The binder covers a mostly helical face of a bacterial DUF86 domain-containing protein, where a hydrophobic patch lies among acidic and basic side chains, next to a loop bearing aromatic rings. The binder is a 64-residue minibinder with two helices. All structures here are computed, and each substitution's effect is inferred from those predictions, not measured.

Target sequence: MYDTAVLIDRLTSALEALERIPRRFAGIESPDDFHAGNDGIDRMDAICMILIAVGEEFKQIDRKTGGNLLERYPNVEWQGVKGVRNVLAHGYFDVDVEELYSICKNDIPVLIETVKTMVKDLKDGTAP

Starting binder: SIEEYEETAEILLQIFERQRRVFAERLEGDGGLSDDELEFYAEFFEEFFVNFGKALRRIEEERQ

Predicted complex (target, then binder):
């Protein structure tokens, strides 16, 4: 069985990374703003790096927990989280800004709250 | 899989290279970098090296 303290540490680190996304997304009002000068590009690249890293982390967490943790929080589409790299870009890095905008606006708030709940549940010993 | 970790490392390198160019352009600009810009790039490059390092370690672990 995967060590709960290690799991909490990994989820807390993922949460800290995810929480940087709203700060980077602030002021982006349309997908095209990610192409608007160096500031738009900075935000796009920072957010994409975070999403890719978090996706890989959740692949590891899912594998090491035997699929038993993530399935308990079905309000998140975990296959989308784990596969985010494929949604954003393939090979040469050319970001789908329509998808990136939708992820930042619609999906990230739910994911952040869900991961907060996961950490709390694990610390309380009440994880579903 | 090794292939997935290699793909992640490649994408991270492409993101890094674009940001290296943007950073260099801003260093050449009037007034240099603001404190907020310095903090952004410090955070960005630190995060890159952490995640790139993770990808490389995962590749090495899969080979053994």
């Amino acid at each position: 069985m995967y060590d709960t303290a290690v799991l909490i540490d990994r989820l807390t680190s993922a949460l800290e990374a995810l929480e940087r996304i709203p700060r980077r997304f602030a002021g982006i009002e349309s997908p095209d703003d990610f192409h608007a000068g160096n500031d738009g590009i900075d935000r796009m690249d920072a957010i994409c790096m975070i999403l890719i890293a978090v996706g890989e982390e959740f692949k590891q967490i899912d594998r090491k927990t035997g699929g038993n943790l993530l399935e308990r929080y079905p309000n998140v589409e975990w296959q989308g989280v784990k596969g985010v790299r494929n949604v954003l870009a393939h090979g040469y890095f050319d970001v789908d800004v329509e998808e990136l905008y939708s992820i930042c606006k619609n999906d990230i708030p739910v994911l952040i709250e869900t991961v907060k709940t996961m950490v709390k549940d694990l610390k309380d010993g009440t994880a579903p | 899989s090794i292939e997935e970790y290699e793909e992640t490392a490649e994408i991270l390198l492409q993101i890094f290279e674009r940001q290296r160019r943007v950073f260099a352009e801003r260093l050449e600009g009037d007034g240099g970098l603001s404190d907020d810009e310095l903090e952004f790039y410090a955070e960005f490059f630190e995060e890159f090296f952490v995640n790139f390092g993770k990808a490389l370690r995962r590749i090495e672990e899969e080979r053994q």

What do Glu43→Pro and Glu47→Asp do to the starting binder's second helix? They bring a large predicted loss, and the starting design stays. Glu43 forms salt bridges with the target's Arg23 and Arg24, whereas proline only grazes Arg24 and may also strain the helix. The shorter Asp47 keeps the salt bridge to target Arg20 but no longer rests against target Met49.

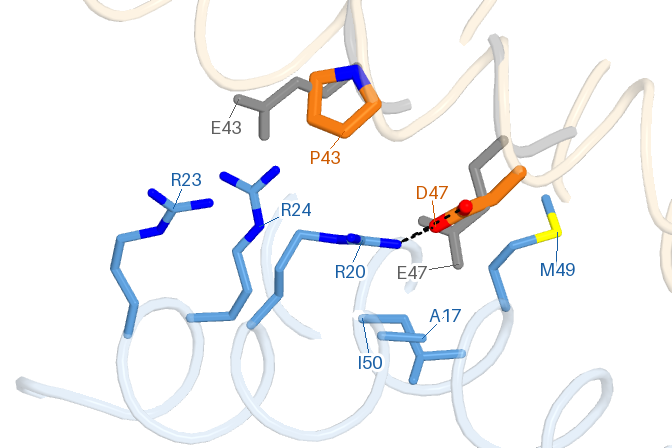
Glu43→Pro and Glu47→Asp near target Arg20, Arg23, Arg24 and Met49, with old side chains gray, new ones orange and target residues blue. Only one of the repeated predictions is pictured each time, with dashes for its possible hydrogen bonds; the text counts only contacts that most of the models share.

How does a mutant with Val22→Arg and Asn51→Arg fare? The pair is predicted to be helpful, making this the best design so far. In the first helix, Val22 simply leans on target Asn38. Arginine hydrogen-bonds to that residue's backbone, lies against target Ile41 and forms a salt bridge with target Asp42, a plausible source of the gain. Arg51 keeps asparagine's contact with target Ala53, though it nears the like-charged target Arg20. Neither substitution is tested alone.

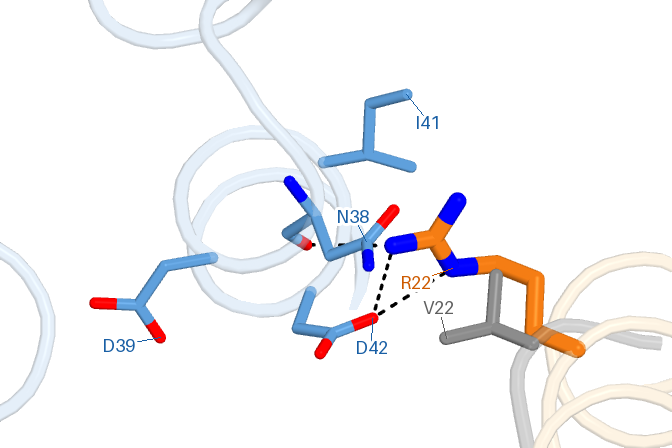
Val22→Arg beside target Asn38, Ile41 and Asp42.

What follows from adding Ile11→Leu, Phe49→Gly and Arg58→Asp? The result is a predicted gain, and all three are carried forward. Leu11 keeps isoleucine's contact with target Arg85 and also reaches the hydrophobic Ile52 and Ala89. Asp58 gives up a salt bridge to target Glu57 but removes a positive charge near target Arg10; it hydrogen-bonds to target Gln60, while sitting near the acidic Glu56. Binder position 49 has no consistent contact either way. Better packing at 11 may contribute, but the credit cannot be divided.

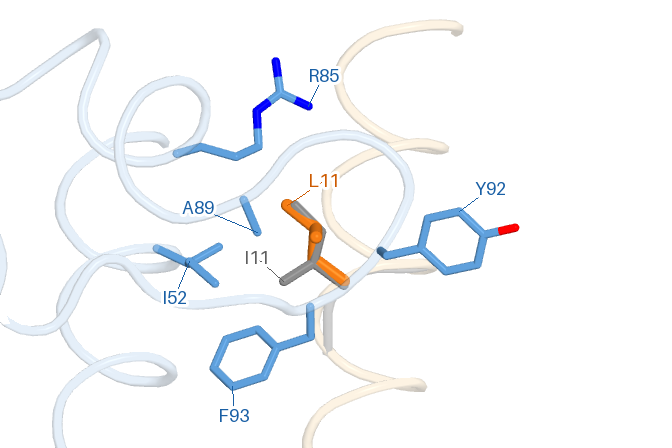
Ile11→Leu among target Ile52, Arg85, Ala89, Tyr92 and Phe93.

What happens with Ile15→Phe, Phe40→Tyr and Glu43→Ser? This mutant is predicted to be very harmful and is dropped. Ile15 fits among the target's Asp45, Cys48, Met49 and Phe93; the bulkier phenylalanine reaches Ile52 but loses Met49 and Phe93. Tyr40 gains a hydrogen bond to the backbone of target Asp42 and loses contact with target Arg24. Ser43 offers the target's arginines only neutral hydrogen bonds, probably a poor exchange for glutamate's salt bridges.

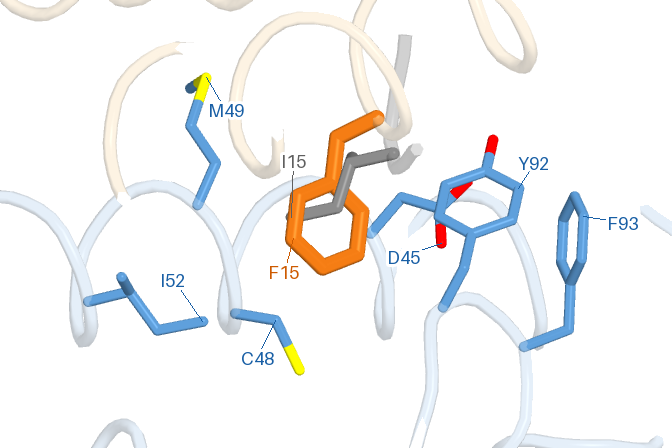
Ile15→Phe among target Asp45, Cys48, Met49, Ile52 and Phe93.

Where do Tyr5→Leu, Thr8→Ala, Ala24→Leu and Lys54→Arg lead? They yield a predicted gain, and the mutant becomes the best design so far. Leu5 keeps tyrosine's contact with target Gln60 but not those with Glu56 and Arg63. Ala8 settles against target Glu56, which threonine only brushed, and binder Leu12 now reaches target Ile52 and Ala53. Smaller side chains may let the first helix sit more snugly. Arg54 trades lysine's salt bridge to target Glu57 and hydrogen bond to Gln60 for packing against Arg10 and Glu57. Binder position 24 makes no lasting contact before or after.

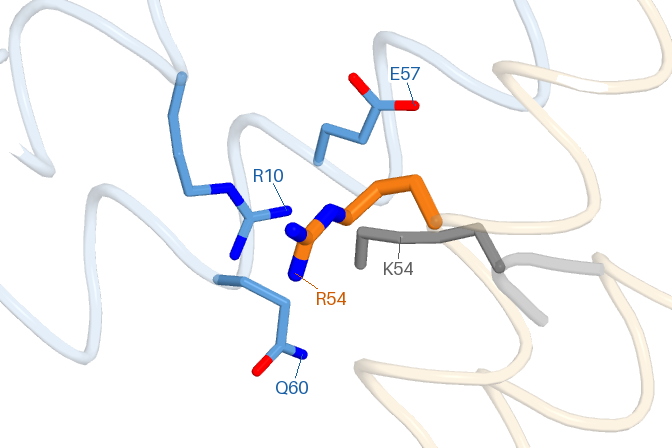
Lys54→Arg beside target Arg10, Glu57 and Gln60.

What comes of Glu4→Pro, Phe40→Tyr, Glu47→Leu and Arg51→Glu? The predicted loss is large, so none is kept. The binder shifts on the target. Pro4 loses the salt bridge to target Lys59, and Leu47 the one to target Arg20, while Tyr40 again hydrogen-bonds to the backbone of target Asp42. In the best design so far, Arg51 hydrogen-bonds to target Ser13, lies along Ala17, Met49 and Ala53, and pairs with Glu57. Glutamate retains only Ala53, and its charge is presumably ill suited to Glu57.

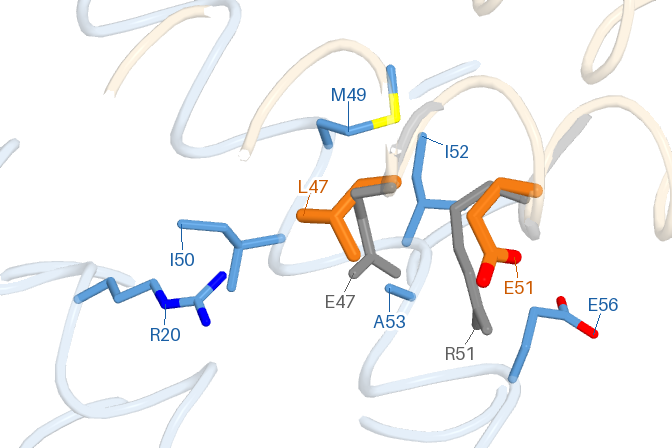
Arg51→Glu and Glu47→Leu near target Arg20, Met49, Ile50 and Ala53, with the old binder laid onto the new pose.

How about Arg22→Glu, Phe40→Leu, Asp58→Leu and Glu62→Asp? Together they are predicted to be very harmful, and are discarded. The binder cannot be placed reliably, so only the old contacts offer clues. Glu22 would put a negative charge where arginine pairs with target Asp42. Leu58 cannot keep the salt bridge that Asp58 now makes with target Arg10. The other substitutions shrink side chains that reach target Arg24, from position 40, and target Arg63, from position 62.

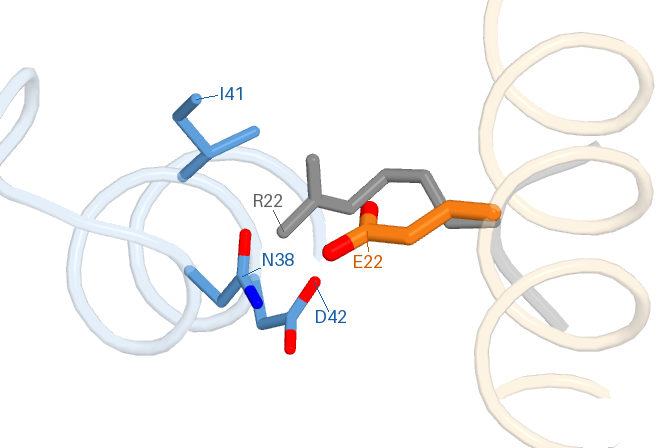
Arg22→Glu near target Asn38, Ile41 and Asp42, with the mutant laid onto the earlier design's pose.

What is the effect of Glu4→Asp, Arg18→Met, Arg54→Gln and Asp58→Pro? A large predicted loss rules this mutant out. Arg18 lies against target Ile41 and Phe93 and pairs with Asp45, whereas uncharged methionine scarcely meets Asp45. Asp4 switches its salt bridge from target Lys59 to Arg85, and Gln54 leaves target Arg10 and Glu57 for a hydrogen bond to Ser13. Pro58 loses the salt bridge to target Arg10 and may disturb its helix.

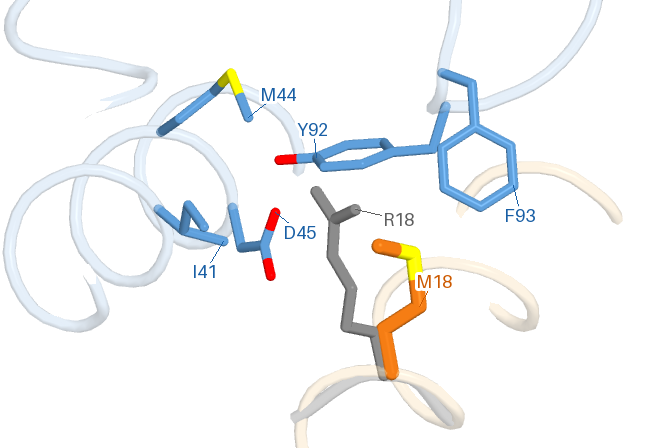
Arg18→Met beside target Ile41, Asp45, Tyr92 and Phe93.

How does the binder respond to Glu4→Asn, Ile15→Trp, Arg26→Asn and Arg54→Trp? The combination is predicted to be severely harmful and is not kept. No dependable binding arrangement emerges. Tryptophan may be too large for Ile15's place between target Met49 and Phe93. The asparagines remove the charges that pair position 4 with target Lys59 and position 26 with target Asp42. How Trp54 would sit in arginine's place beside target Arg10 and Glu57 cannot be read from this mutant.

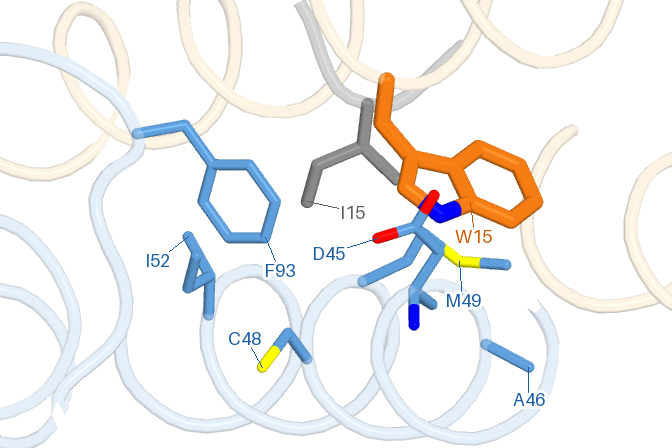
Ile15→Trp near target Asp45, Cys48, Met49 and Phe93, with the mutant laid onto the earlier design's pose.

What do Glu7→Asp, Phe48→Met and Arg51→Ile bring? They bring a heavy predicted loss, leaving the best design so far in place. Asp7 keeps glutamate's charge but seems too short to hold the salt bridge with target Arg85. Ile51 still touches target Met49 and Ala53, but cannot make arginine's polar links to Ser13 and Glu57. Binder Met48 meets target Met49 more fully than phenylalanine does, apparently too little to compensate.

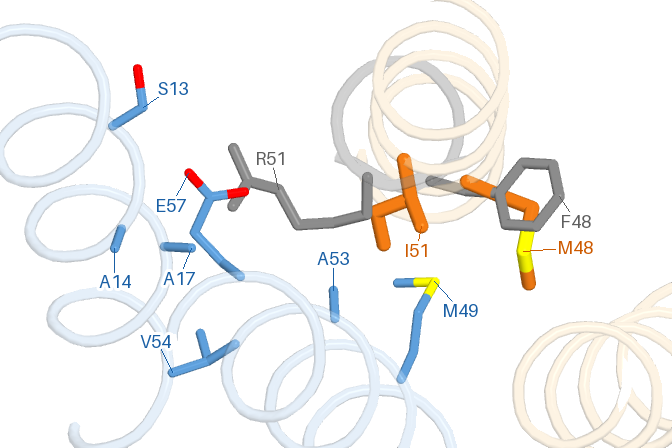
Arg51→Ile and Phe48→Met near target Ser13, Ala17, Met49, Ala53 and Glu57.

How do Arg22→Ala and Glu47→Arg work out? This pair is predicted to be very harmful, and neither is retained. Alanine gives up arginine's contacts with target Asn38, Ile41 and Asp42. At position 47, the salt bridge to target Arg20 becomes a meeting of positive charges, and the packing against target Ala17 and Met49 disappears. Either change could account for the result.

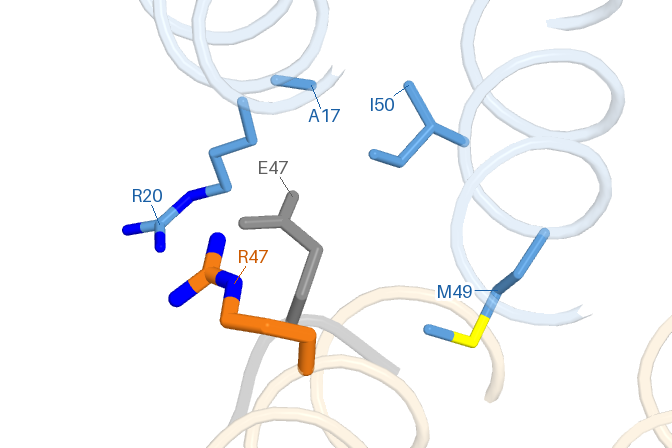
Glu47→Arg near target Ala17, Arg20, Met49 and Ile50.

What if Arg22→Val is paired with Arg54→Trp? There is a clear predicted loss, though not a drastic one, and both arginines stay. The restored valine makes no consistent contact around target Asn38 and Asp42. Trp54 leaves target Arg10 and spreads over Ser13, Ala53 and Glu57. The outcome fits a useful role for Arg22, although tryptophan's share is unknown.

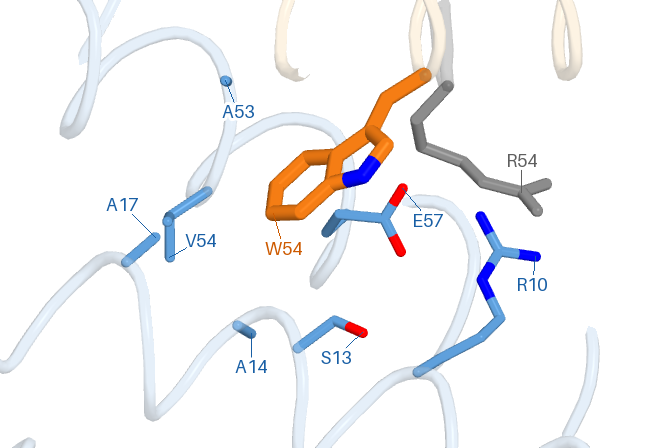
Arg54→Trp near target Arg10, Ser13, Ala53 and Glu57.

What becomes of a mutant carrying Leu12→Trp, Arg26→Asn, Phe40→Asp and Phe48→Asp? It suffers a large predicted loss and is set aside. Its position on the target is too uncertain to assign contacts. Tryptophan may crowd Leu12's site against target Met49, Ile52 and Ala53. Asp40 would bring a negative charge close to target Asp42 just as Asn26 removes a positive partner. Asp48 would put charge near the hydrophobic target Met49.

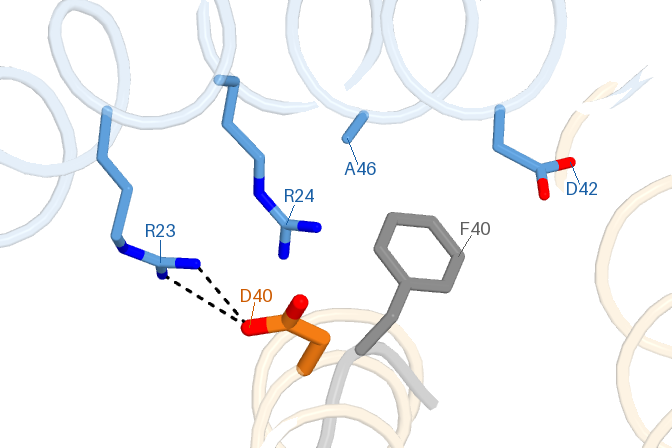
Phe40→Asp near target Arg23, Arg24, Asp42 and Ala46.

What results from Arg22→Asn, Arg26→Tyr, Phe40→Ser and Phe44→Met? These are predicted to be highly harmful and go no further. The binder adopts a different placement. Positions 22 and 26 leave target Asn38 and Asp42 for the area around Arg10 and Glu57. Ser40 hydrogen-bonds to target Glu56 and Arg85, and Met44 moves to target Ile52, Ala53 and Glu56. The original arginines and rings, clustered around target Asp42 and Ala46, probably help set the binder's orientation.

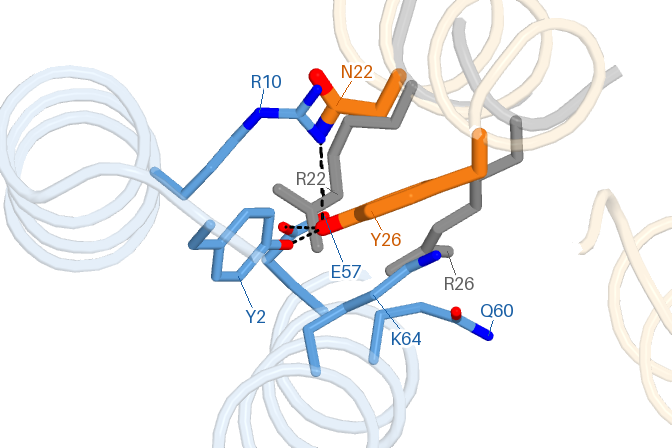
Arg26→Tyr and Arg22→Asn near target Tyr2, Arg10, Glu57 and Gln60, with the old binder laid onto the new pose.

How do Arg22→Pro, Phe40→His, Glu47→Tyr and Arg51→Lys compare with the best design so far? The predicted loss is large, and the mutant is dropped. Pro22 loses arginine's hold on target Asn38 and Asp42 and may kink the first helix. His40 hydrogen-bonds to target Arg24 but leaves Ala46. Tyr47 covers more hydrophobic surface, including target Ile50, at the cost of the salt bridge to Arg20. Lys51 still pairs with target Glu57 but misses Ser13, Ala17 and Met49.

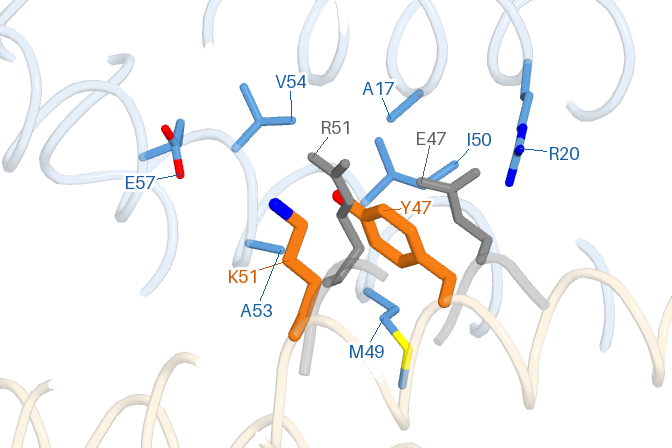
Glu47→Tyr and Arg51→Lys near target Ala17, Arg20, Met49, Ile50, Ala53 and Glu57.

What changes with Glu47→Gln, Arg51→Ala and Lys in place of arginine at 54, that is, Arg54→Lys? The mutant is predicted to be moderately harmful and is not adopted. Gln47 touches target Arg20 but has no charge for a salt bridge. Ala51 only brushes target Ala53, losing arginine's reach to Ser13 and Glu57. Lys54 makes glancing contact with target Ser13 and Glu57 in place of arginine's packing. A looser fit along the second helix is the likely explanation.

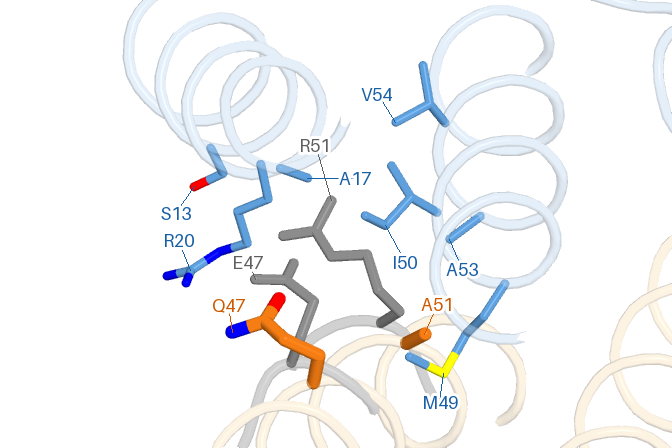
Arg51→Ala and Glu47→Gln near target Ser13, Ala17, Arg20, Met49 and Ala53.

The best design overall combines Tyr5→Leu, Thr8→Ala, Ile11→Leu, Val22→Arg, Ala24→Leu, Phe49→Gly, Asn51→Arg, Lys54→Arg and Arg58→Asp. It shows a large predicted gain over the start, with a confidently modelled interface.

Final binder: SIEELEEAAELLLQIFERQRRRFLERLEGDGGLSDDELEFYAEFFEEFGVRFGRALRDIEEERQ

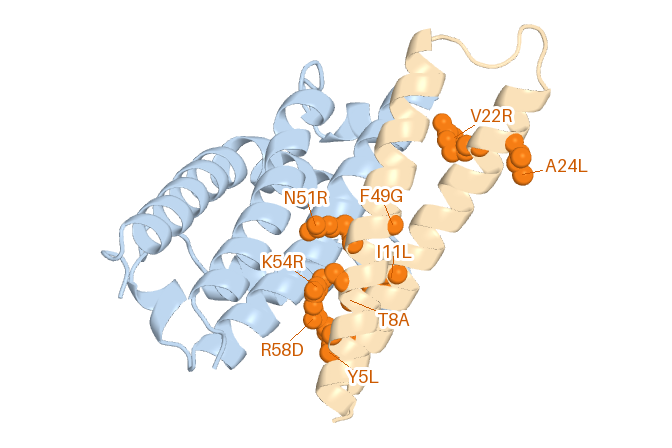
The whole final complex, with the target pale blue, the binder pale orange and side chains that differ from the start as orange spheres.

Because substitutions always come in groups, the preference at any single position is an inference. At the centre, the predictions favor medium-sized aliphatic side chains: binder Leu11, Leu12 and Ile15 against the target's Met49, Ile52, Ala89 and Phe93. Binder Phe40 and Phe44 cover target Ala46 alongside them.

Around this core, the predictions favor complementary charges with enough reach. Binder Arg18, Arg22 and Arg26 meet the target's Asp45 and Asp42, while binder Arg51 spans target Ser13 to Glu57. Binder Glu43 and Glu47 face the basic patch of target Arg20, Arg23 and Arg24. Binder Glu4, Glu7, Asp58 and Glu62 pair with target Lys59, Arg85, Arg10 and Arg63, respectively.

The predictions argue against large aromatics at binder positions 12 and 15, prolines in the contacting helices, and shortening, neutralizing or reversing the charged side chains that form these salt bridges.